# Changing a nanobody against a FeoA family protein

The starting design is a 123-residue nanobody that lays its CDR3 loop across a helix and a strand of its target, a FeoA family protein from Halanaerobium.

Target: MRENIIPLGLLPSGQKAKIVDNQSYGRGLLRRLEDLGLNIGTEIEVIAAGNPGPFLLAIQNQQVALGQNLAAKIMVKNKIY

Starting design: QVQLVETGGGLVQAGGSLRLSCAASGSTSSIGLYGWFRQAPGKEREFVATIPWGSGSTYYADSVKGRFTISRDNGKNMVYLQMHSLKPEDTAIYYCAAYRYIPRLEAYVLTYWGQGTQVTVSS

Here is the predicted structure of the unmutated complex.
């Protein structure tokens, strides 16, 4: 079974996924991910998939909303059947 | 240093309407997004709706879409939740929430909660 790796910003509401490493991440983006608790390997759930507008996430016991630009840069994997 | 105070809760019959208000005070200039959450007895707190303080779209949980409307009055630092066609399953404590915008992160972090207002919908 191959896991699908896509930008976080493309996930629909209710979807769970895990943040994965990406060669396009720079040090600045990695620092921002860490500061938001969105480290590589972190599981997230999409609460509201805004387009346009904020992309609302649940991360363990925290709620964070991302702009579309940041959500498009973060790569995640989910299972596709 | 942001305080959120909800008002407007109460007892209402199924099919009825209520309007909740959330007054924001304190250092509100850093708030970029407000929301409503609710918690029914024995359940986890769940998302209801969000509204950006500037430009942007409102969003609703599927369970309230078409029945609830979130709105704002920037001049009064007020956020509202207009609820129509209420059902017994809407019975919950409703919480106002505020997200700080963090420019360096280009993100909003949920930072402040109100104390909540009870909504009870009887059949």
């Amino acid at each position: 079974m191959r896991e699908n790796i896509i930008p976080l910003g493309l996930l629909p509401s209710g979807q769970k996924a895990k943040i994965v490493d990406n060669q396009s991440y720079g040090r600045g983006l990695l620092r921002r991910l860490e500061d938001l608790g969105l480290n590589i390997g972190t599981e997230i759930e999409v609460i509201a998939a805004g387009n346009p507008g904020p992309f609302l996430l649940a991360i363990q016991n925290q709620q964070v909303a991302l702009g579309q630009n940041l959500a498009a840069k973060i790569m995640v994997k989910n299972k596709i059947y | 240093q942001v305080q959120l105070v909800e008002t407007g809760g109460g007892l209402v019959q199924a099919g009825g309407s209520l309007r909740l208000s959330c007054a924001a005070s304190g250092s509100t200039s850093s708030i970029g997004l407000y929301g409503w959450f609710r918690q029914a007895p024995g359940k986890e707190r769940e998302f209801v709706a969000t509204i950006p303080w500037g430009s942007g779209s409102t969003y609703y949980a599927d369970s309230v879409k078409g029945r609830f409307t979130i709105s704002r009055d920037n001049g009064k630092n007020m956020v509202y939740l207009q609820m129509h066609s209420l059902k017994p399953e809407d019975t919950a404590i409703y919480y106002c929430a505020a997200y700080r915008y963090i420019p360096r992160l280009e993100a909003y972090v949920l930072t402040y909660w109100g104390q909540g207002t009870q909504v009870t919908v009887s059949s």

Numbering is sequential along each chain, with no antibody scheme. Binder residues 104 to 107 meet the target's helix at Arg32, Asp35 and Leu36, while binder Tyr108 and Leu110 pair backbones with the target's Ala65 and Gln63. CDR2 reaches a target loop, and framework Phe47 rests on the target's Ile47, Ala48 and Leu56.

Every structure and outcome here comes from computation, not measurement. Each step changes the binder and is compared with the reference, the best design so far.

## Step 1: P52T + Y99W

Problem: Binder Pro52 in CDR2 has no steady contact, and Tyr99 in CDR3 touches the target's Leu56 and Ala65. What do threonine and tryptophan do?

Solution: Predicted affinity holds level, so the reference stays. Thr52 touches target Pro54. Trp99 keeps Leu56 but trades Ala65 for packing and a backbone hydrogen bond at Gln63. Their separate effects are unknown.

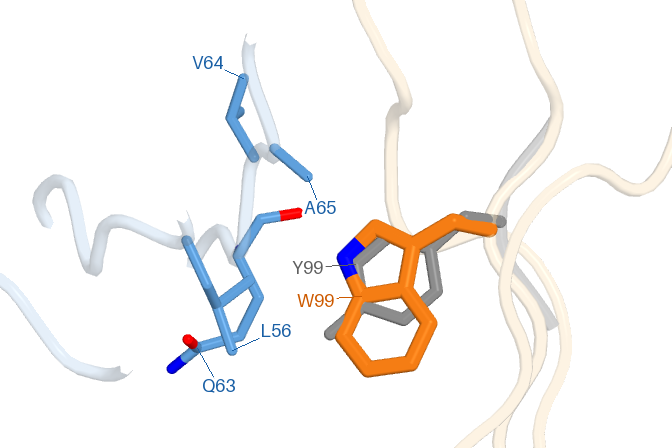
Y99W near target Leu56, Gln63 and Ala65, with the old side chain gray, the new orange and target residues blue. Throughout, dashed lines are the polar contacts of just the one model drawn; some don't hold up in repeat predictions, and the text doesn't count them.

## Step 2: Y108K

Problem: Tyr108 in CDR3 packs against target Ala65 and pairs with its backbone. How does lysine compare?

Solution: It underperforms badly in silico, with no reliable placement on the target. A charge may be costly beside this nonpolar strand residue.

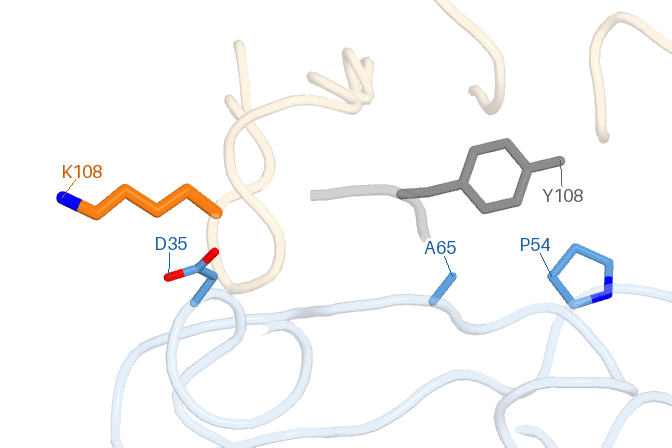
Y108K overlaid on the reference pose, with target Asp35, Pro54 and Ala65.

## Step 3: P52F

Problem: Binder Pro52 makes no lasting contact. What does an aromatic ring do here?

Solution: Predicted affinity is essentially unchanged, and proline stays. Phe52 reaches target Pro54, a contact that seems to add little.

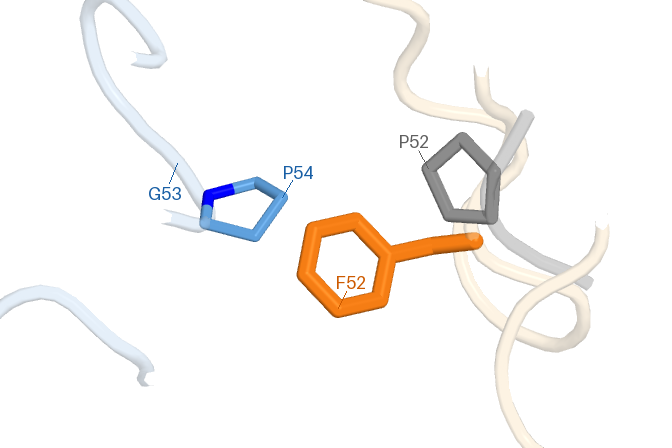
P52F beside target Gly53 and Pro54.

## Step 4: A107F

Problem: Ala107 in CDR3 sits against target Leu36. What happens with a larger hydrophobic group?

Solution: Predicted affinity falls steeply, and the pose becomes uncertain. The space between the target's helix and strand probably cannot hold a ring.

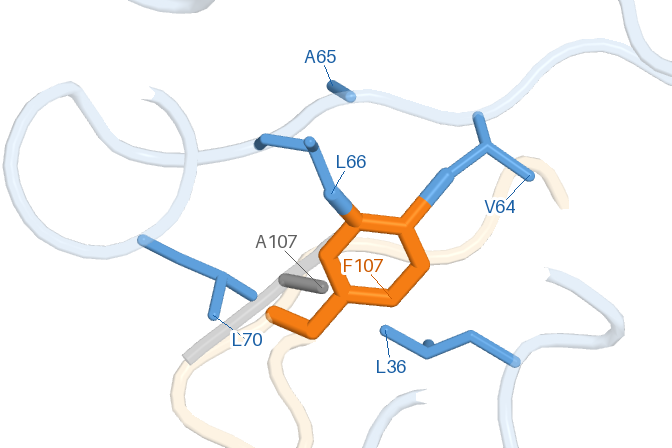
A107F among target Leu36, Val64, Ala65, Leu66 and Leu70.

## Step 5: R104A

Problem: Arg104 in CDR3 forms a salt bridge with target Asp35 and a backbone hydrogen bond to Arg32, but lies near the positive Arg31. How does alanine fare?

Solution: The variant underperforms in silico and has no dependable pose. The salt bridge is likely worth more than the repulsion costs.

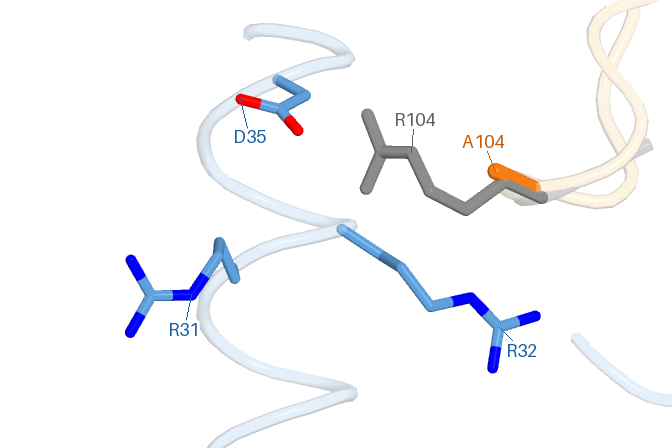
R104A with target Arg31, Arg32 and Asp35.

## Step 6: Y108S

Problem: Tyr108 meets target Ala65 with both ring and backbone. What does a small polar residue do?

Solution: Predicted affinity rises sharply, making this the new reference. Ser108 keeps the backbone bond, while binder Leu33 now touches Ala65 and binder Tyr99 hydrogen-bonds to target Gln63. Removing the ring may let its neighbors settle closer.

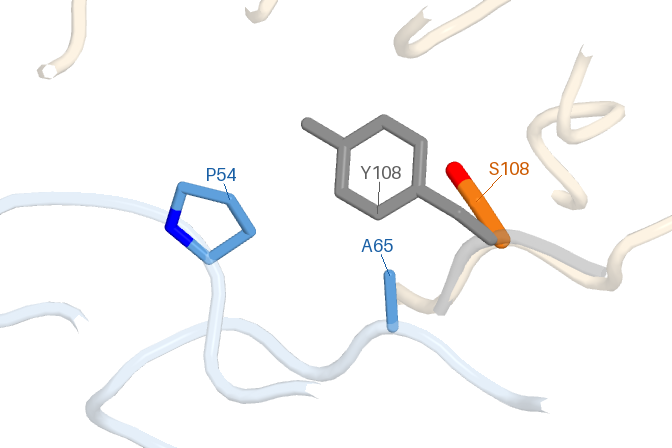
Y108S with target Pro54 and Ala65.

## Step 7: E106R + V109I

Problem: In CDR3, Glu106 packs against target Arg32 and forms a salt bridge with it, while Val109 touches target Gln62. What follows from a reversed charge and an extra carbon?

Solution: The pair outperforms the reference in silico, and both changes carry forward. Ile109 keeps Gln62 and adds target Leu36, whereas Arg106 puts a like charge near Arg32. Better packing might outweigh the lost bridge, but neither change is tested alone.

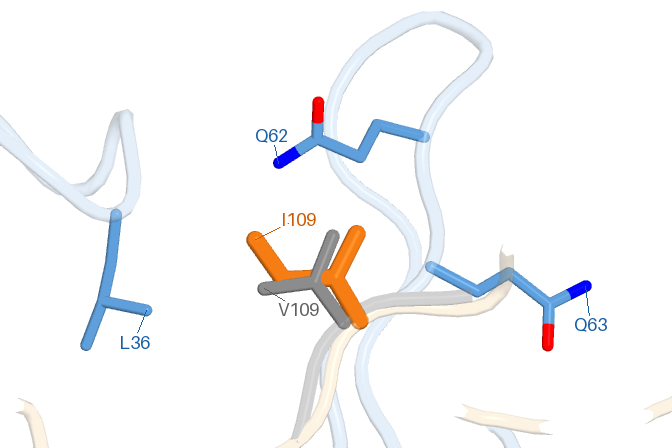
V109I with target Leu36, Gln62 and Gln63.

## Step 8: L105R

Problem: Leu105 in CDR3 lies against the target's Arg32, Asp35 and Leu36, its backbone hydrogen-bonded to Arg32. How does arginine do?

Solution: Predicted affinity falls a long way, with no credible pose. Although Asp35 offers an opposite charge, leucine's nonpolar fit probably matters more.

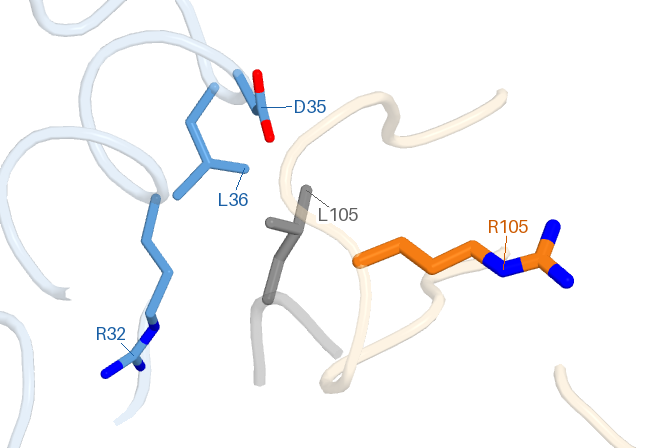
L105R overlaid on the reference pose, with target Arg32, Asp35 and Leu36.

## Step 9: L105D

Problem: Leu105 touches both Arg32 and Asp35 on the target helix. What about a negative charge?

Solution: Aspartate heavily underperforms in silico, leaving the placement unresolved. It likely gives up leucine's packing while bringing an acid near Asp35.

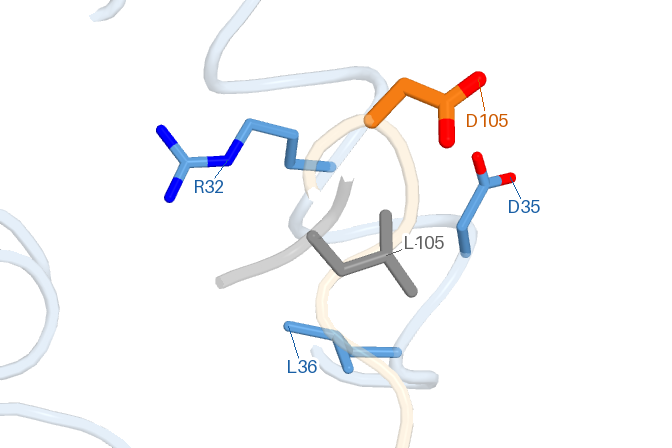
L105D overlaid on the reference pose, with target Arg32, Asp35 and Leu36.

## Step 10: S108D

Problem: Ser108 holds target Ala65 through its backbone. How does aspartate compare?

Solution: The fall in predicted affinity is large, and no convincing pose emerges. As with lysine, charge seems unwelcome at this strand pairing.

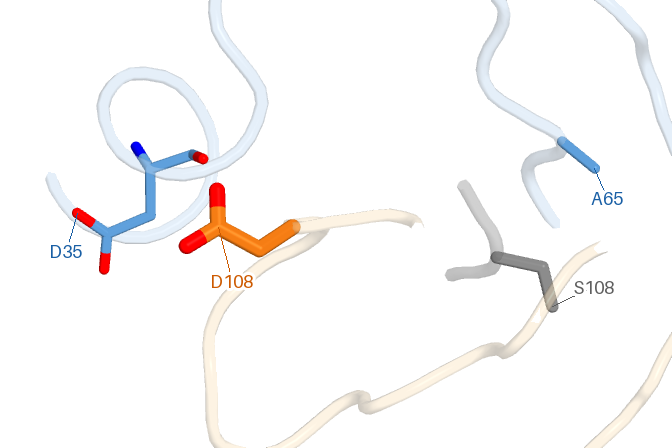
S108D overlaid on the reference pose, with target Asp35 and Ala65.

## Step 11: Y59L

Problem: In the reference, Tyr59 of CDR2 hydrogen-bonds to target Ser13 and touches Ala48, Ala49 and Gly50. What does leucine do?

Solution: Predicted affinity rises, and this becomes the reference. Leu59 keeps both alanines and reaches target Pro54 and Leu56, a nonpolar patch that plausibly suits it better. Binder Tyr99 gains target Val64 but loses Leu56 and its bond to Gln63.

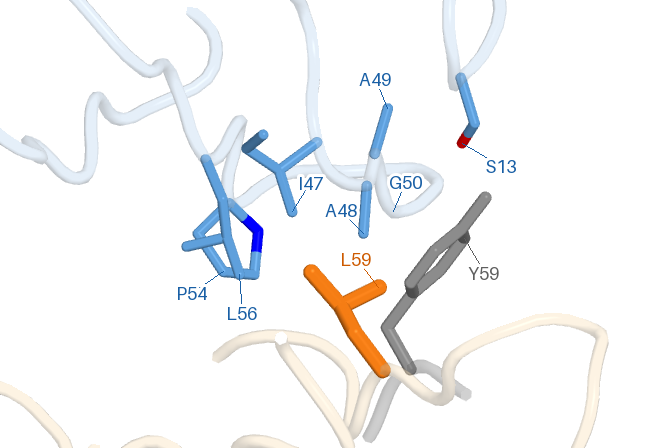
Y59L with target Ser13, Ala48, Ala49, Gly50, Pro54 and Leu56.

## Step 12: S57D

Problem: Ser57 in CDR2 hydrogen-bonds to the backbone of target Gly53 through both side chain and main chain. How does aspartate fare?

Solution: It matches the reference in silico, so serine stays. Asp57 keeps the main-chain bond, touches target Gly50 and bonds to the backbone of Asn51, apparently an even trade.

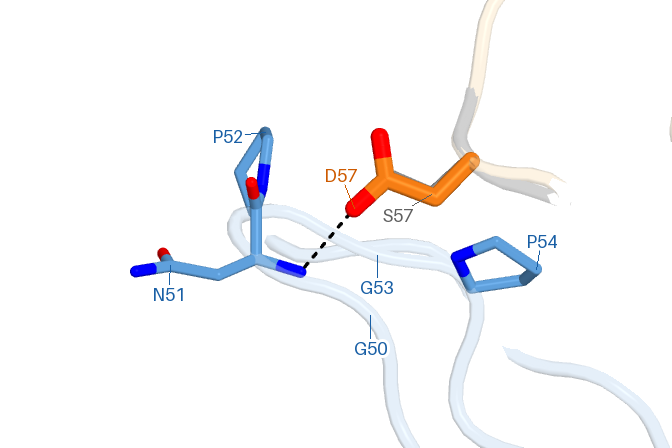
S57D beside the target loop from Gly50 to Pro54.

## Step 13: Y99G

Problem: Tyr99 now rests on target Val64 and Ala65. What happens without its side chain?

Solution: Predicted affinity falls. Gly99 makes no steady contact, binder Leu33 leaves Ala65, and binder Leu59 leaves target Leu56, though Ile109 gains Val64. The ring probably supports the surrounding packing.

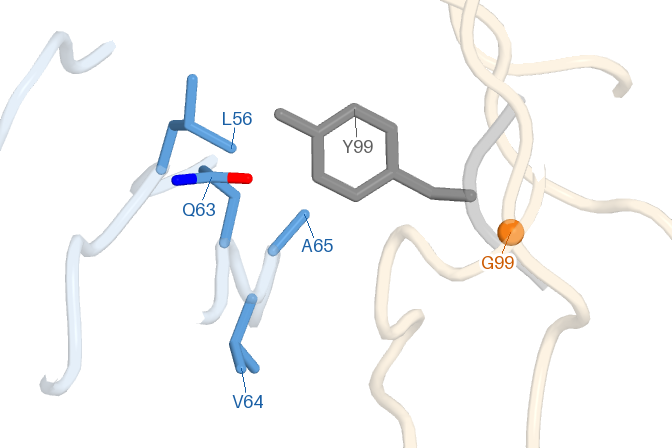
Y99G with target Leu56, Gln63, Val64 and Ala65.

## Step 14: L105D

Problem: Leu105 still touches target Arg32, Asp35 and Leu36. How does aspartate behave now that the reference carries Leu59?

Solution: Again it underperforms by a wide margin in silico, without a trustworthy pose. The CDR2 change apparently cannot offset lost packing on the helix.

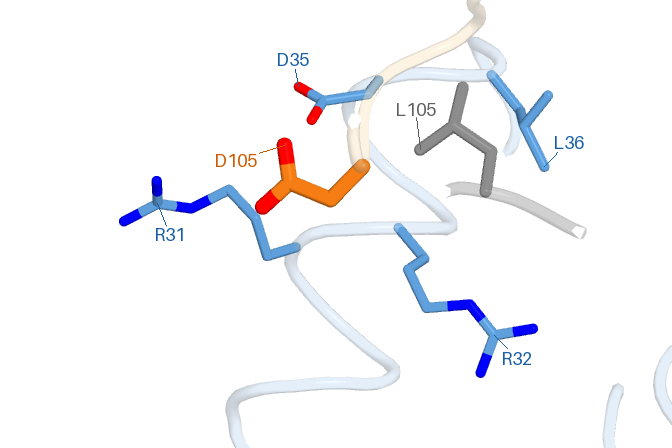
L105D overlaid on the reference pose, with target Arg31, Arg32, Asp35 and Leu36.

## Step 15: L105I

Problem: Leu105 packs against the target helix from Arg32 to Leu36. What does its isomer do?

Solution: Predicted affinity falls drastically, and the binder finds no assured position. Isoleucine is similarly hydrophobic but branches nearer the backbone, which suggests that leucine's shape matters.

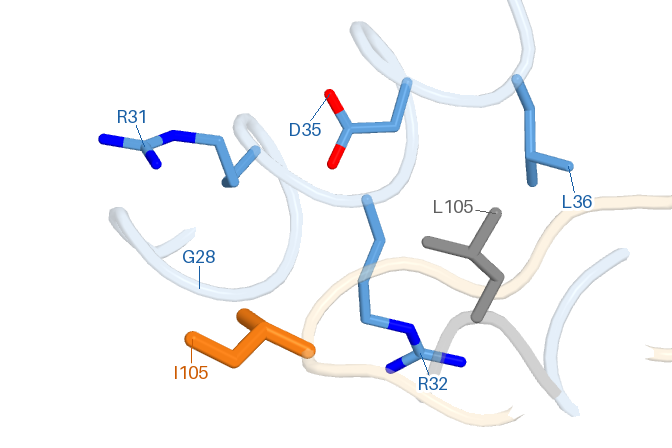
L105I overlaid on the reference pose, with target Gly28, Arg31, Arg32, Asp35 and Leu36.

## Step 16: S108G

Problem: Ser108 contacts target Ala65 only through backbone. How does glycine compare?

Solution: It underperforms severely in silico. The pose shifts, Gly108 has no steady contact, and binder Leu33 loses Ala65. Glycine's flexibility may undo the strand pairing.

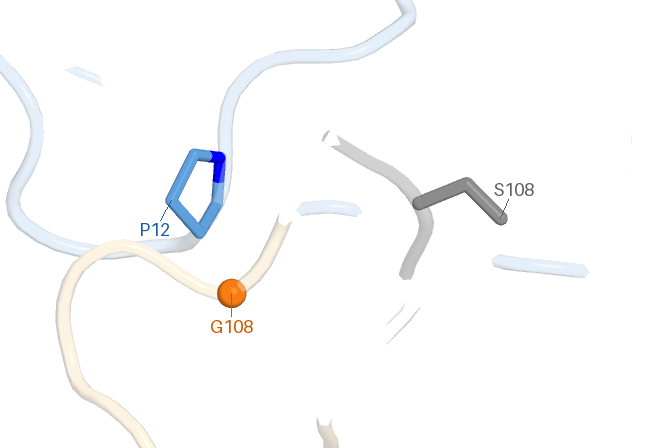
S108G and target Pro12, with the reference binder overlaid on the variant's pose.

## The final design

The best design comes from step 11 and carries Y59L + E106R + Y108S + V109I. It far outperforms the start in silico, with a confidently predicted interface.

Final design: QVQLVETGGGLVQAGGSLRLSCAASGSTSSIGLYGWFRQAPGKEREFVATIPWGSGSTLYADSVKGRFTISRDNGKNMVYLQMHSLKPEDTAIYYCAAYRYIPRLRASILTYWGQGTQVTVSS

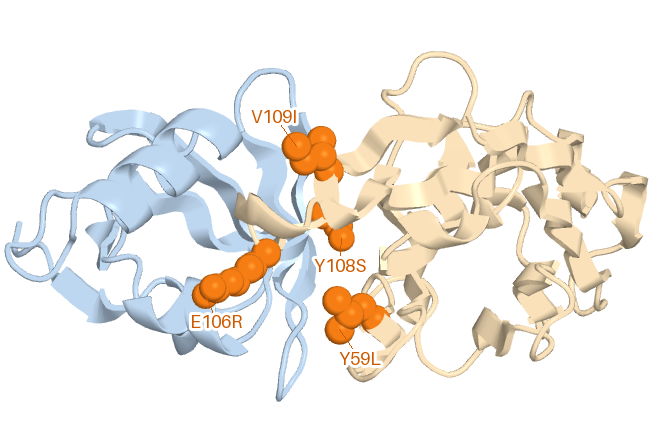
The final complex, with the target pale blue, the binder pale orange and the changed side chains as orange spheres.

## What this target wants

On the target's helix, the predictions favor binder Arg104 opposite Asp35, leucine specifically at 105, and a small Ala107 against Leu36. Along the strand, they favor serine at binder position 108, small and uncharged but less flexible than glycine, with Leu110 continuing the backbone pairing and an aromatic side chain at 99.

The target's nonpolar patch around Ala48 and Leu56 suits binder Leu59, alongside framework Phe47. Arg106 and Ile109 are supported only as a pair, while binder positions 52 and 57 seem tolerant.

The predictions argue against charge at binder positions 105 and 108, isoleucine at 105, a bulky ring at 107, alanine at 104, and glycine at 99 or 108.